# Substitutions in a nanobody against a Galactobacter valiniphilus SRPBCC domain-containing protein

Target sequence: MVSTATCPDQITLSVTLSSTPERVWHALTTGRARWWSNMRFEPHAGAVLHETWVDHAGVTHESSGTVTLADPDRRLGFDWIDDGWEAPLTVEFVLTPATHGTQLFLVESGFSALADGARLHGEHRDGWMEHLGRLERAAAAAA

Starting nanobody (VHH): DVQLVESGGGLVQPGGSLRLSCAASESIAGFNFMAWYRQGPGEQRELVAVISSIGYTYYADSVKGRFTISRDNAKNMVYLLMSNLRPEDTAVYYCNRVDEDPWGQGTQVTVSS

Co-folded model of the target and the binder:
């Protein structure tokens, strides 16, 4: 068993999705408005990324970034930075066919460069679990 | 493109063990994921195991508890330790950055009595 050393720098997750890589890709990109409507970017390297979100106090924030990799049906990568972060975080989705759909791997990195990185790490892990559930439902519905 | 060369396959009896190696032509330290896949006779290639750059691992249900993936970034190597091998583990095994062209030639593992 690999002991998970405490490493606040990365989140790594994997999930099995019932939809094909093609449908998952569509949901991550051109179909994203169905489940992640406040995130906007075109799926090509160099595209500008914007997200608007509202915190617990009702304050509106904007995140910005750049798509770093867009390999259809296989890989999507971007960086993003929110107001209040000292440095950007990087995200990569990797899709591969599985027996009953798609195995999706997600990594987000860079939390160790943030003053509030440990808290953000926990919040983002919970957020990704919720987003991945929405992604699966969106990919299945598009069928 | 990075070249990935698989080795360490062979013929083994059921219950035996093998260690596969994957040598990369370039640094793998920056690769978020490295993986082993396998393809049996007449079958589609299937994911066996994945390891992240920080040691997170994933295993297909069919191999969980019997196989161990590891990586040595200093040597640009990825390994698959296979234990308690079964005839259904017979396949060509491939190392990859998770479903990324091109694929190597693989290394044959044959489990038979």
């Amino acid at each position: 068993m690999v002991s998970t050393a405490t490493c606040p720098d990365q989140i790594t997750l994997s999930v099995t999705l019932s939809s094909t890589p093609e449908r998952v890709w569509h949901a991550l990109t051109t179909g994203r408005a169905r489940w992640w409507s406040n995130m906007r970017f075109e799926p090509h390297a160099g595209a500008v990324l914007h997200e608007t979100w509202v915190d617990h106090a009702g304050v509106t924030h904007e995140s910005s970034g750049t798509v770093t990799l867009a390999d259809p049906d296989r890989r999507l990568g971007f960086d993003w930075i929110d107001d209040g972060w000292e440095a950007p975080l990087t995200v990569e989705f990797v899709l591969t066919p599985a027996t009953h759909g798609t195995q999706l791997f997600l990594v987000e990195s860079g939390f160790s460069a943030l003053a509030d990185g440990a808290r953000l790490h926990g919040e983002h892990r919970d957020g990704w679990m919720e987003h991945l559930g929405r992604l699966e439902r969106a990919a299945a519905a598009a069928a | 493109d990075v070249q990935l060369v698989e080795s360490g396959g062979g013929l083994v009896q059921p219950g035996g063990s093998l260690r596969l190696s994957c040598a990369a032509s370039e640094s793998i330290a920056g690769f978020n994921f490295m993986a082993w896949y396998r393809q049996g006779p007449g079958e589609q290639r299937e994911l066996v195991a994945v390891i992240s750059s920080i040691g997170y691992t994933y295993y297909a249900d069919s191999v969980k508890g019997r196989f161990t993936i590891s990586r040595d970034n200093a040597k640009n190597m990825v390994y698959l330790l296979m234990s308690n091998l079964r005839p259904e583990d017979t396949a060509v095994y491939y190392c990859n950055r998770v479903d990324e062209d091109p694929w190597g030639q693989g290394t044959q593992v044959t489990v038979s009595s």

The site on this SRPBCC protein lies mostly on strands. Target Val94, Phe105 and Val107 form a hydrophobic patch, accompanied by polar residues and the basic pair Arg74 and Arg75. The binder's CDR1, CDR2 and framework cover the strands, while CDR3 reaches the arginines. Numbering is sequential along each chain.

All structures and changes in binding described here are computed predictions, unconfirmed by experiment.

## Y58T

Binder Tyr58, in CDR2, hydrogen-bonds to target Gln103 and rests against it and Phe105. The variant scores far below the working design, at this point the starting sequence. No reliable pose emerges, probably because threonine cannot cover the surface that the ring does.

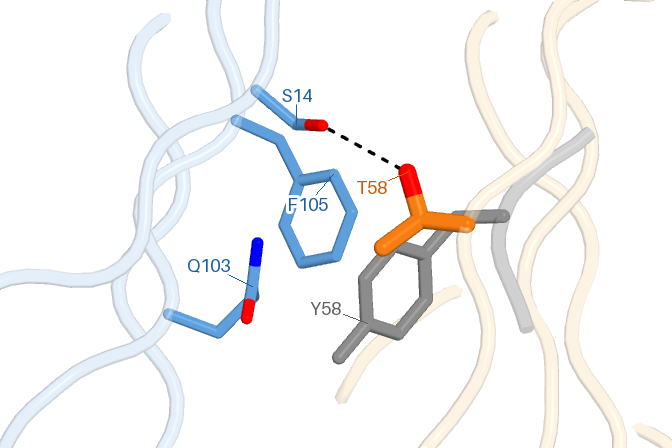
Y58T near target Gln103 and Phe105, with the old side chain gray, the new one orange and target residues blue. In every panel, a dashed line is a polar contact in that particular model; the description keeps to bonds found in a majority of the models.

## Y56T and D101Y

Binder Tyr56 contacts target Thr12 and hydrogen-bonds to Ser14; in CDR3, Asp101 forms a salt bridge with target Arg74. The pair ranks far worse, and its placement is uncertain. Losing either the ring or the charge could be responsible.

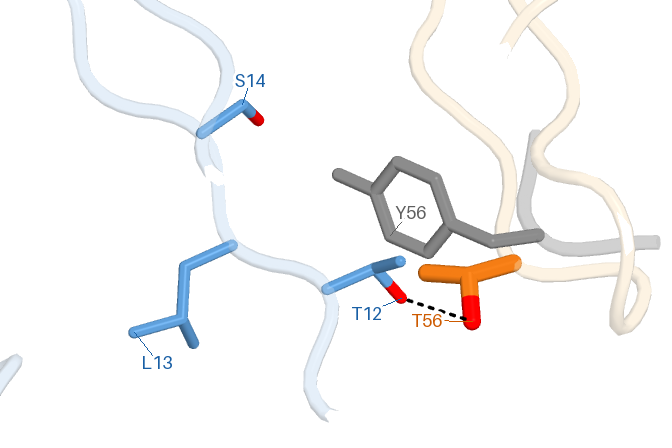
Y56T beside target Thr12, Leu13 and Ser14.

## F33W

Phe33, in CDR1, nestles among target Thr12, Val94, Phe105 and Val107. Tryptophan scores below the working design. It keeps Thr12 and Phe105 but loses both valines, suggesting that the larger ring fits the patch less well.

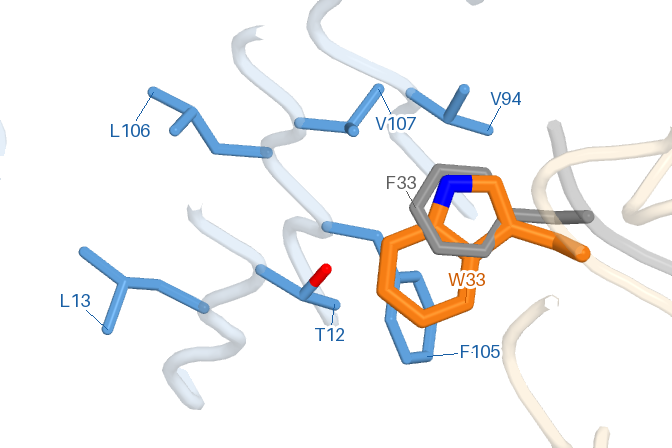
F33W among target Thr12, Val94, Phe105 and Val107.

## N32K

Binder Asn32 hydrogen-bonds to target Glu92 and touches Val107. With lysine, the design ranks far worse and has no dependable pose. Although lysine could pair with glutamate, its length may be unsuited to this close contact.

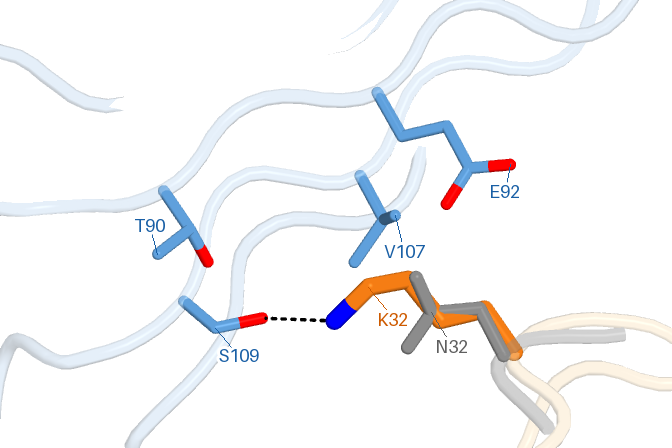
N32K near target Glu92 and Val107.

## Y56P and Y58S

These CDR2 tyrosines lie against the strands, Tyr56 at target Thr12 and Ser14, Tyr58 at target Gln103 and Phe105. Replacing both scores far below the working design. The binding mode is unresolved; plausibly, aromatic packing is lost and proline distorts the backbone.

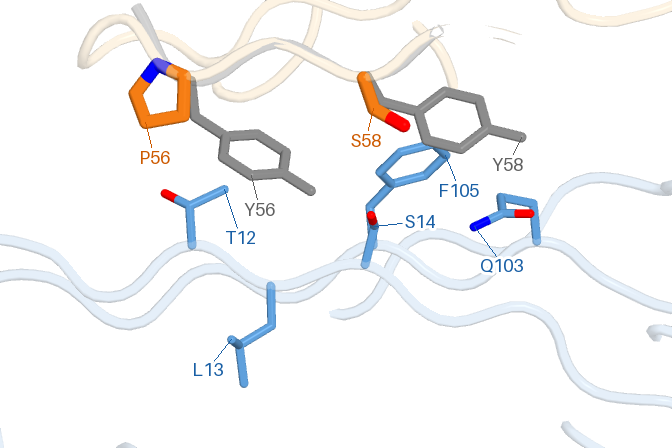
Y56P and Y58S superimposed on the earlier pose, near target Thr12, Ser14, Gln103 and Phe105.

## S52Y and G55S

In CDR2, Ser52 only grazes target Thr12, and Gly55 makes no lasting contact. This variant ranks far worse and cannot be placed reliably. The old contacts do not explain this, though crowding or an altered loop shape might.

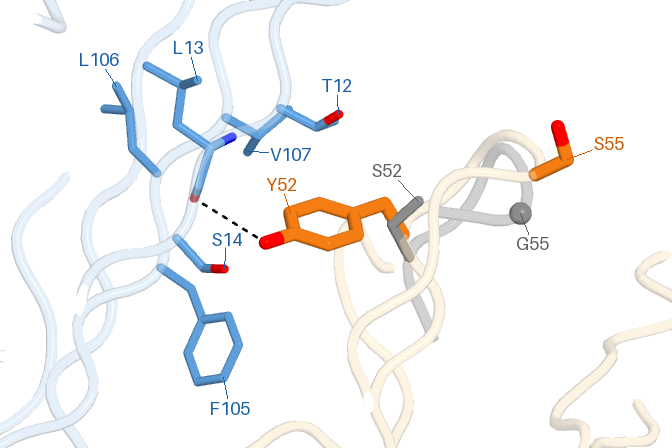
S52Y and G55S near target Thr12, Ser14 and Phe105.

## N32P and D99H

Binder Asn32 meets target Glu92 and Val107, while Asp99 in CDR3 leans on target Thr96. Together the substitutions rank worse, leaving the pose in doubt. Proline cannot supply the hydrogen bond to Glu92, but histidine may share the blame.

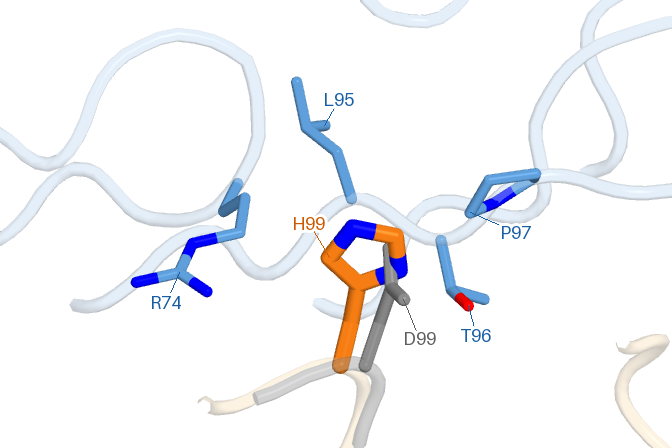
D99H beside target Arg74, Leu95 and Thr96.

## S53T and R97D

Binder Ser53 hydrogen-bonds to target Gln10, and binder Arg97 makes a backbone hydrogen bond to target Arg75. The result scores far below the working design, with no trustworthy pose. Branching in CDR2, or another acid in the already acidic CDR3, could disturb these bonds.

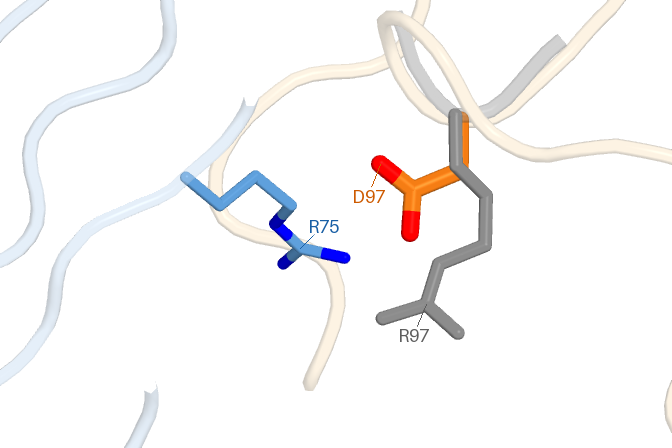
R97D near target Arg75.

## F33D

Aspartate replaces the binder ring that contacts target Thr12, Val94, Phe105 and Val107. It ranks far worse. No convincing complex is predicted, likely because a small charged group fills this hydrophobic space poorly and is costly to bury.

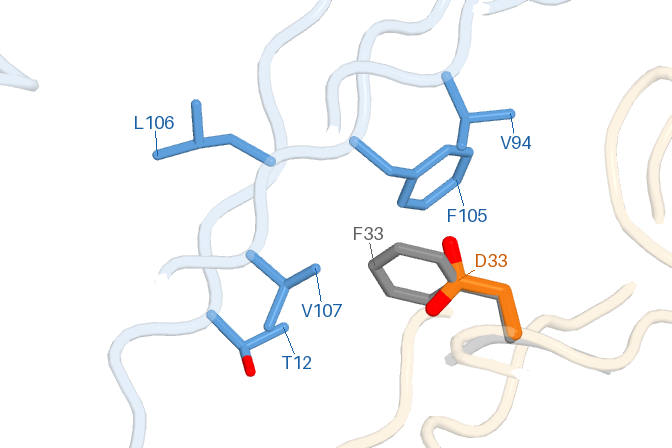
F33D superimposed on the earlier pose, among target Thr12, Val94, Phe105 and Val107.

## I54R

Ile54, in CDR2, rests on target Gln10. Arginine here scores far below the working design. With the pose unsettled, the contacts offer no explanation; the nearby target Asp9 is evidently not enough to favor this positive charge.

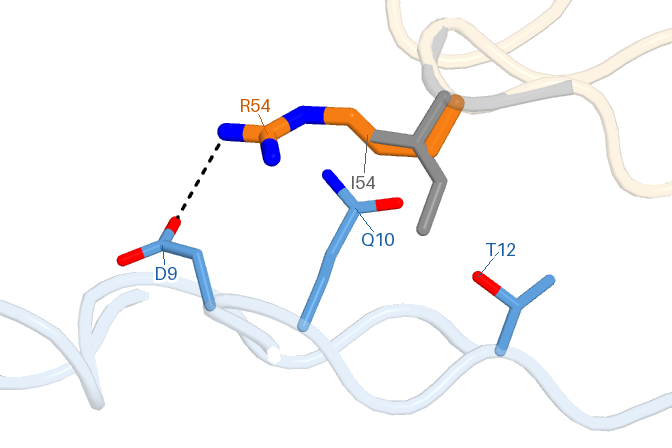
I54R near target Asp9, Gln10 and Thr12.

## F33Y and Y58R

Binder Phe33 covers the hydrophobic patch, and binder Tyr58 meets target Gln103 and Phe105. The combination ranks far worse and lacks a clear pose. A buried hydroxyl at 33 or a charge replacing the ring at 58 could each be costly.

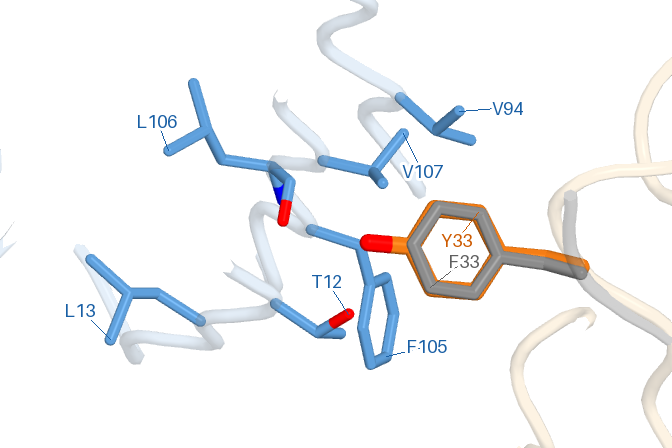
F33Y superimposed on the earlier pose, near target Val94, Phe105 and Val107.

## Y58F

This substitution removes only the hydroxyl of binder Tyr58, the residue hydrogen-bonded to target Gln103. The variant ranks better and becomes the working design. Phe58 loses the bond but still lies against target Gln103 and Phe105. Taken with Y58T, this suggests that the ring is what matters, and that the bond may not repay the cost of stripping water from the hydroxyl.

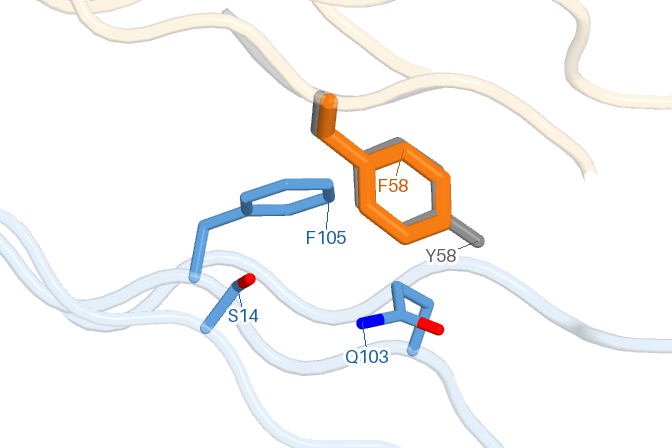
Y58F beside target Ser14, Gln103 and Phe105.

## F33Y and S53Y

Binder Phe33 sits on the hydrophobic patch, while binder Ser53 bonds to target Gln10. Tyrosine at both scores far below the working design, without a credible pose. F33Y is again suspect, but it is never tested alone, and bulk at 53 could also interfere.

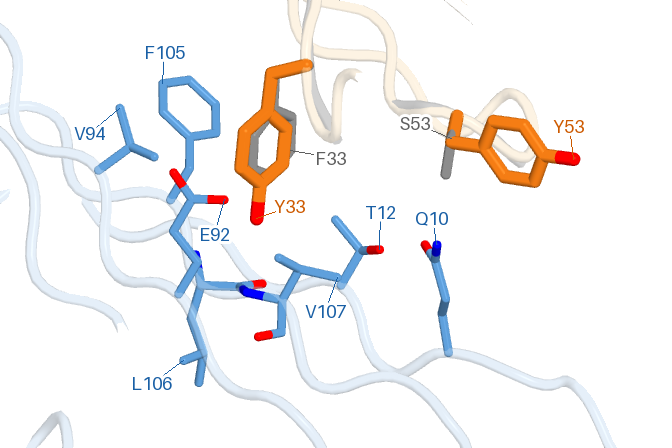
F33Y and S53Y superimposed on the earlier pose, near target Gln10, Val94 and Phe105.

## D99N

In the working design, binder Asp99 touches target Thr96 and makes a backbone hydrogen bond to Arg74. Asparagine ranks far better and is carried forward with Y58F. Asn99 keeps the Thr96 contact and hydrogen-bonds to the backbone of target Leu95 in place of the Arg74 bond. Its amide can donate a hydrogen bond where aspartate cannot, a likely source of the gain, though reduced charge in CDR3 may also help.

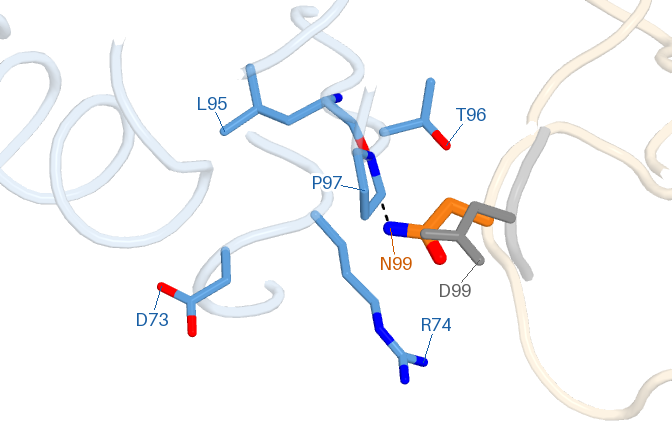
D99N beside target Arg74, Leu95 and Thr96.

## V50I

Val50, in CDR2, touches target Phe105. Isoleucine, just one carbon larger, scores far below the working design. It still touches Phe105, so the contacts leave the drop unexplained; space here may be tight.

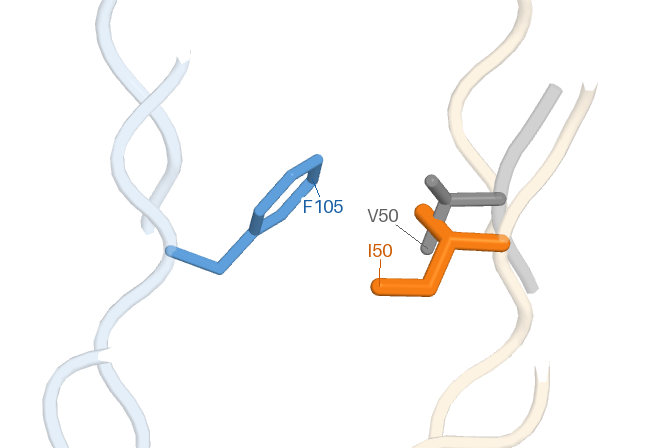
V50I against target Phe105.

## I54E and Y56F

Binder Ile54 rests on target Gln10. Binder Tyr56 now contacts target Thr12, Ser14 and Phe105, with a hydrogen bond to Ser14. The pair scores above the working design, and both substitutions are kept. Glu54 still touches Gln10 and hydrogen-bonds to the backbone of target Asp9 and Gln10, despite Asp9's like charge. Phe56 retains the packing without the Ser14 bond. The new backbone bonds or the less polar ring could explain the gain, and neither is isolated.

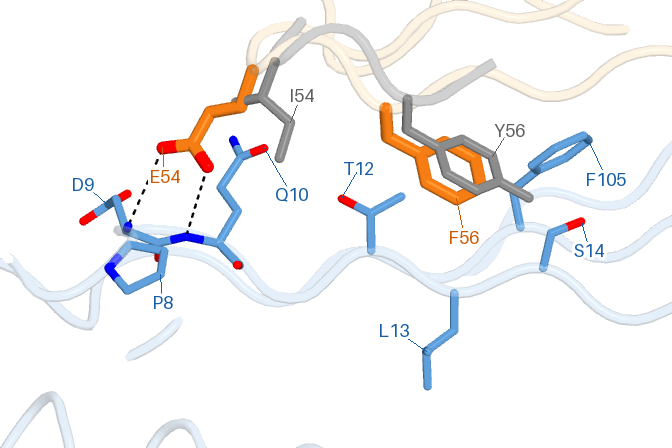
I54E and Y56F near target Asp9, Gln10, Thr12, Ser14 and Phe105.

## E100Y

Glu100, in CDR3, forms a salt bridge with target Arg75. The tyrosine variant ranks worse. Tyr100 lies against Arg75 and hydrogen-bonds to it, and binder Asn99 gains contacts with target Arg74. However, binder Tyr37 and Arg97 lose their hydrogen bonds to target Thr96 and Arg75, and binder Leu47 leaves target Gln103. The salt bridge may help keep the wider interface aligned.

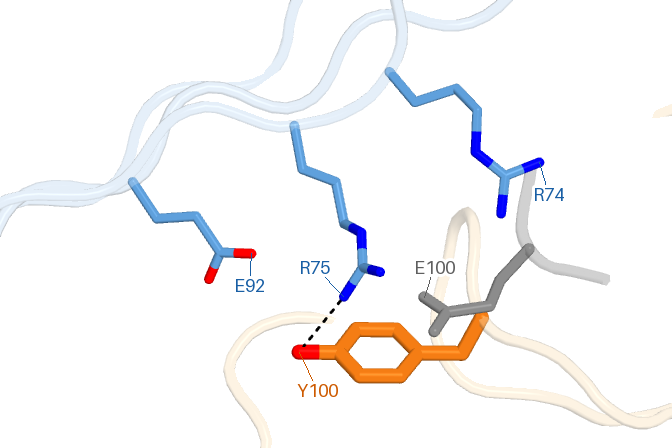
E100Y near target Arg74, Arg75 and Glu92.

## R97Q

Binder Arg97 engages target Arg75 through a backbone hydrogen bond. Glutamine scores far below the working design. The binder adopts a different pose, in which Gln97 has no persistent target contact. Since glutamine offers the same backbone, the arginine side chain may act indirectly by shaping CDR3.

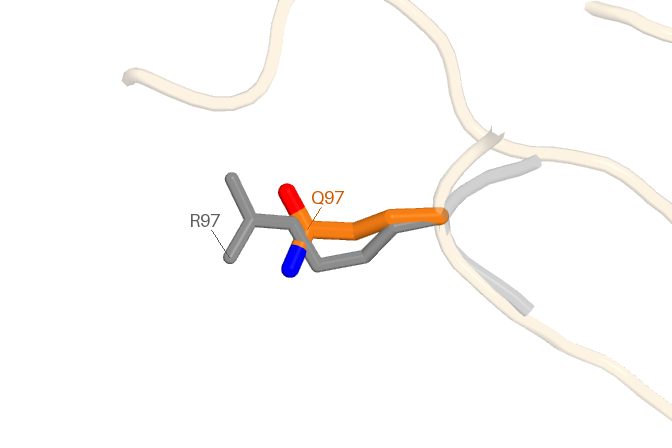
R97Q, with the earlier binder superimposed on the new pose.

## I54E, Y56F, Y58F and D99N together

The best design carries these four substitutions, ranks far better than the start and has a confidently predicted interface.

Final sequence: DVQLVESGGGLVQPGGSLRLSCAASESIAGFNFMAWYRQGPGEQRELVAVISSEGFTFYADSVKGRFTISRDNAKNMVYLLMSNLRPEDTAVYYCNRVNEDPWGQGTQVTVSS

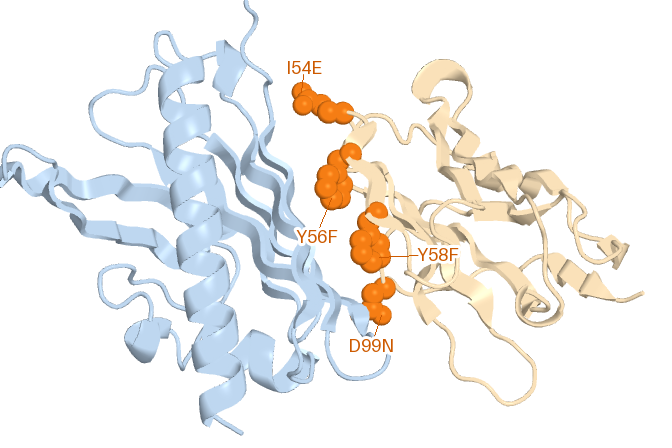
The final complex, with the target pale blue, the binder pale orange and the substituted side chains as orange spheres.

## What this target wants

The predictions favor closely fitted hydrophobic side chains around target Phe105: binder Phe33, Phe56 and Phe58, supported by Leu47 and Val50. Hydroxyls at 56 and 58 appear dispensable, whereas enlarging 33 or 50, putting an acid at 33 or removing the ring at 58 weakens predicted binding.

Around this core, they favor polar groups that reach the target's backbone, clearly binder Asn99 and possibly Glu54, with the hydrogen bonds of binder Asn32, Tyr37 and Ser53 retained. In CDR3, the favored design keeps Arg97, places Val98 against target Val94 and Thr96, and presents acids at 100 and 101 to target Arg75 and Arg74. The predictions argue against replacing binder Arg97, trading Glu100 for tyrosine, or adding long basic side chains at 32 or 54 merely because a target acid is nearby.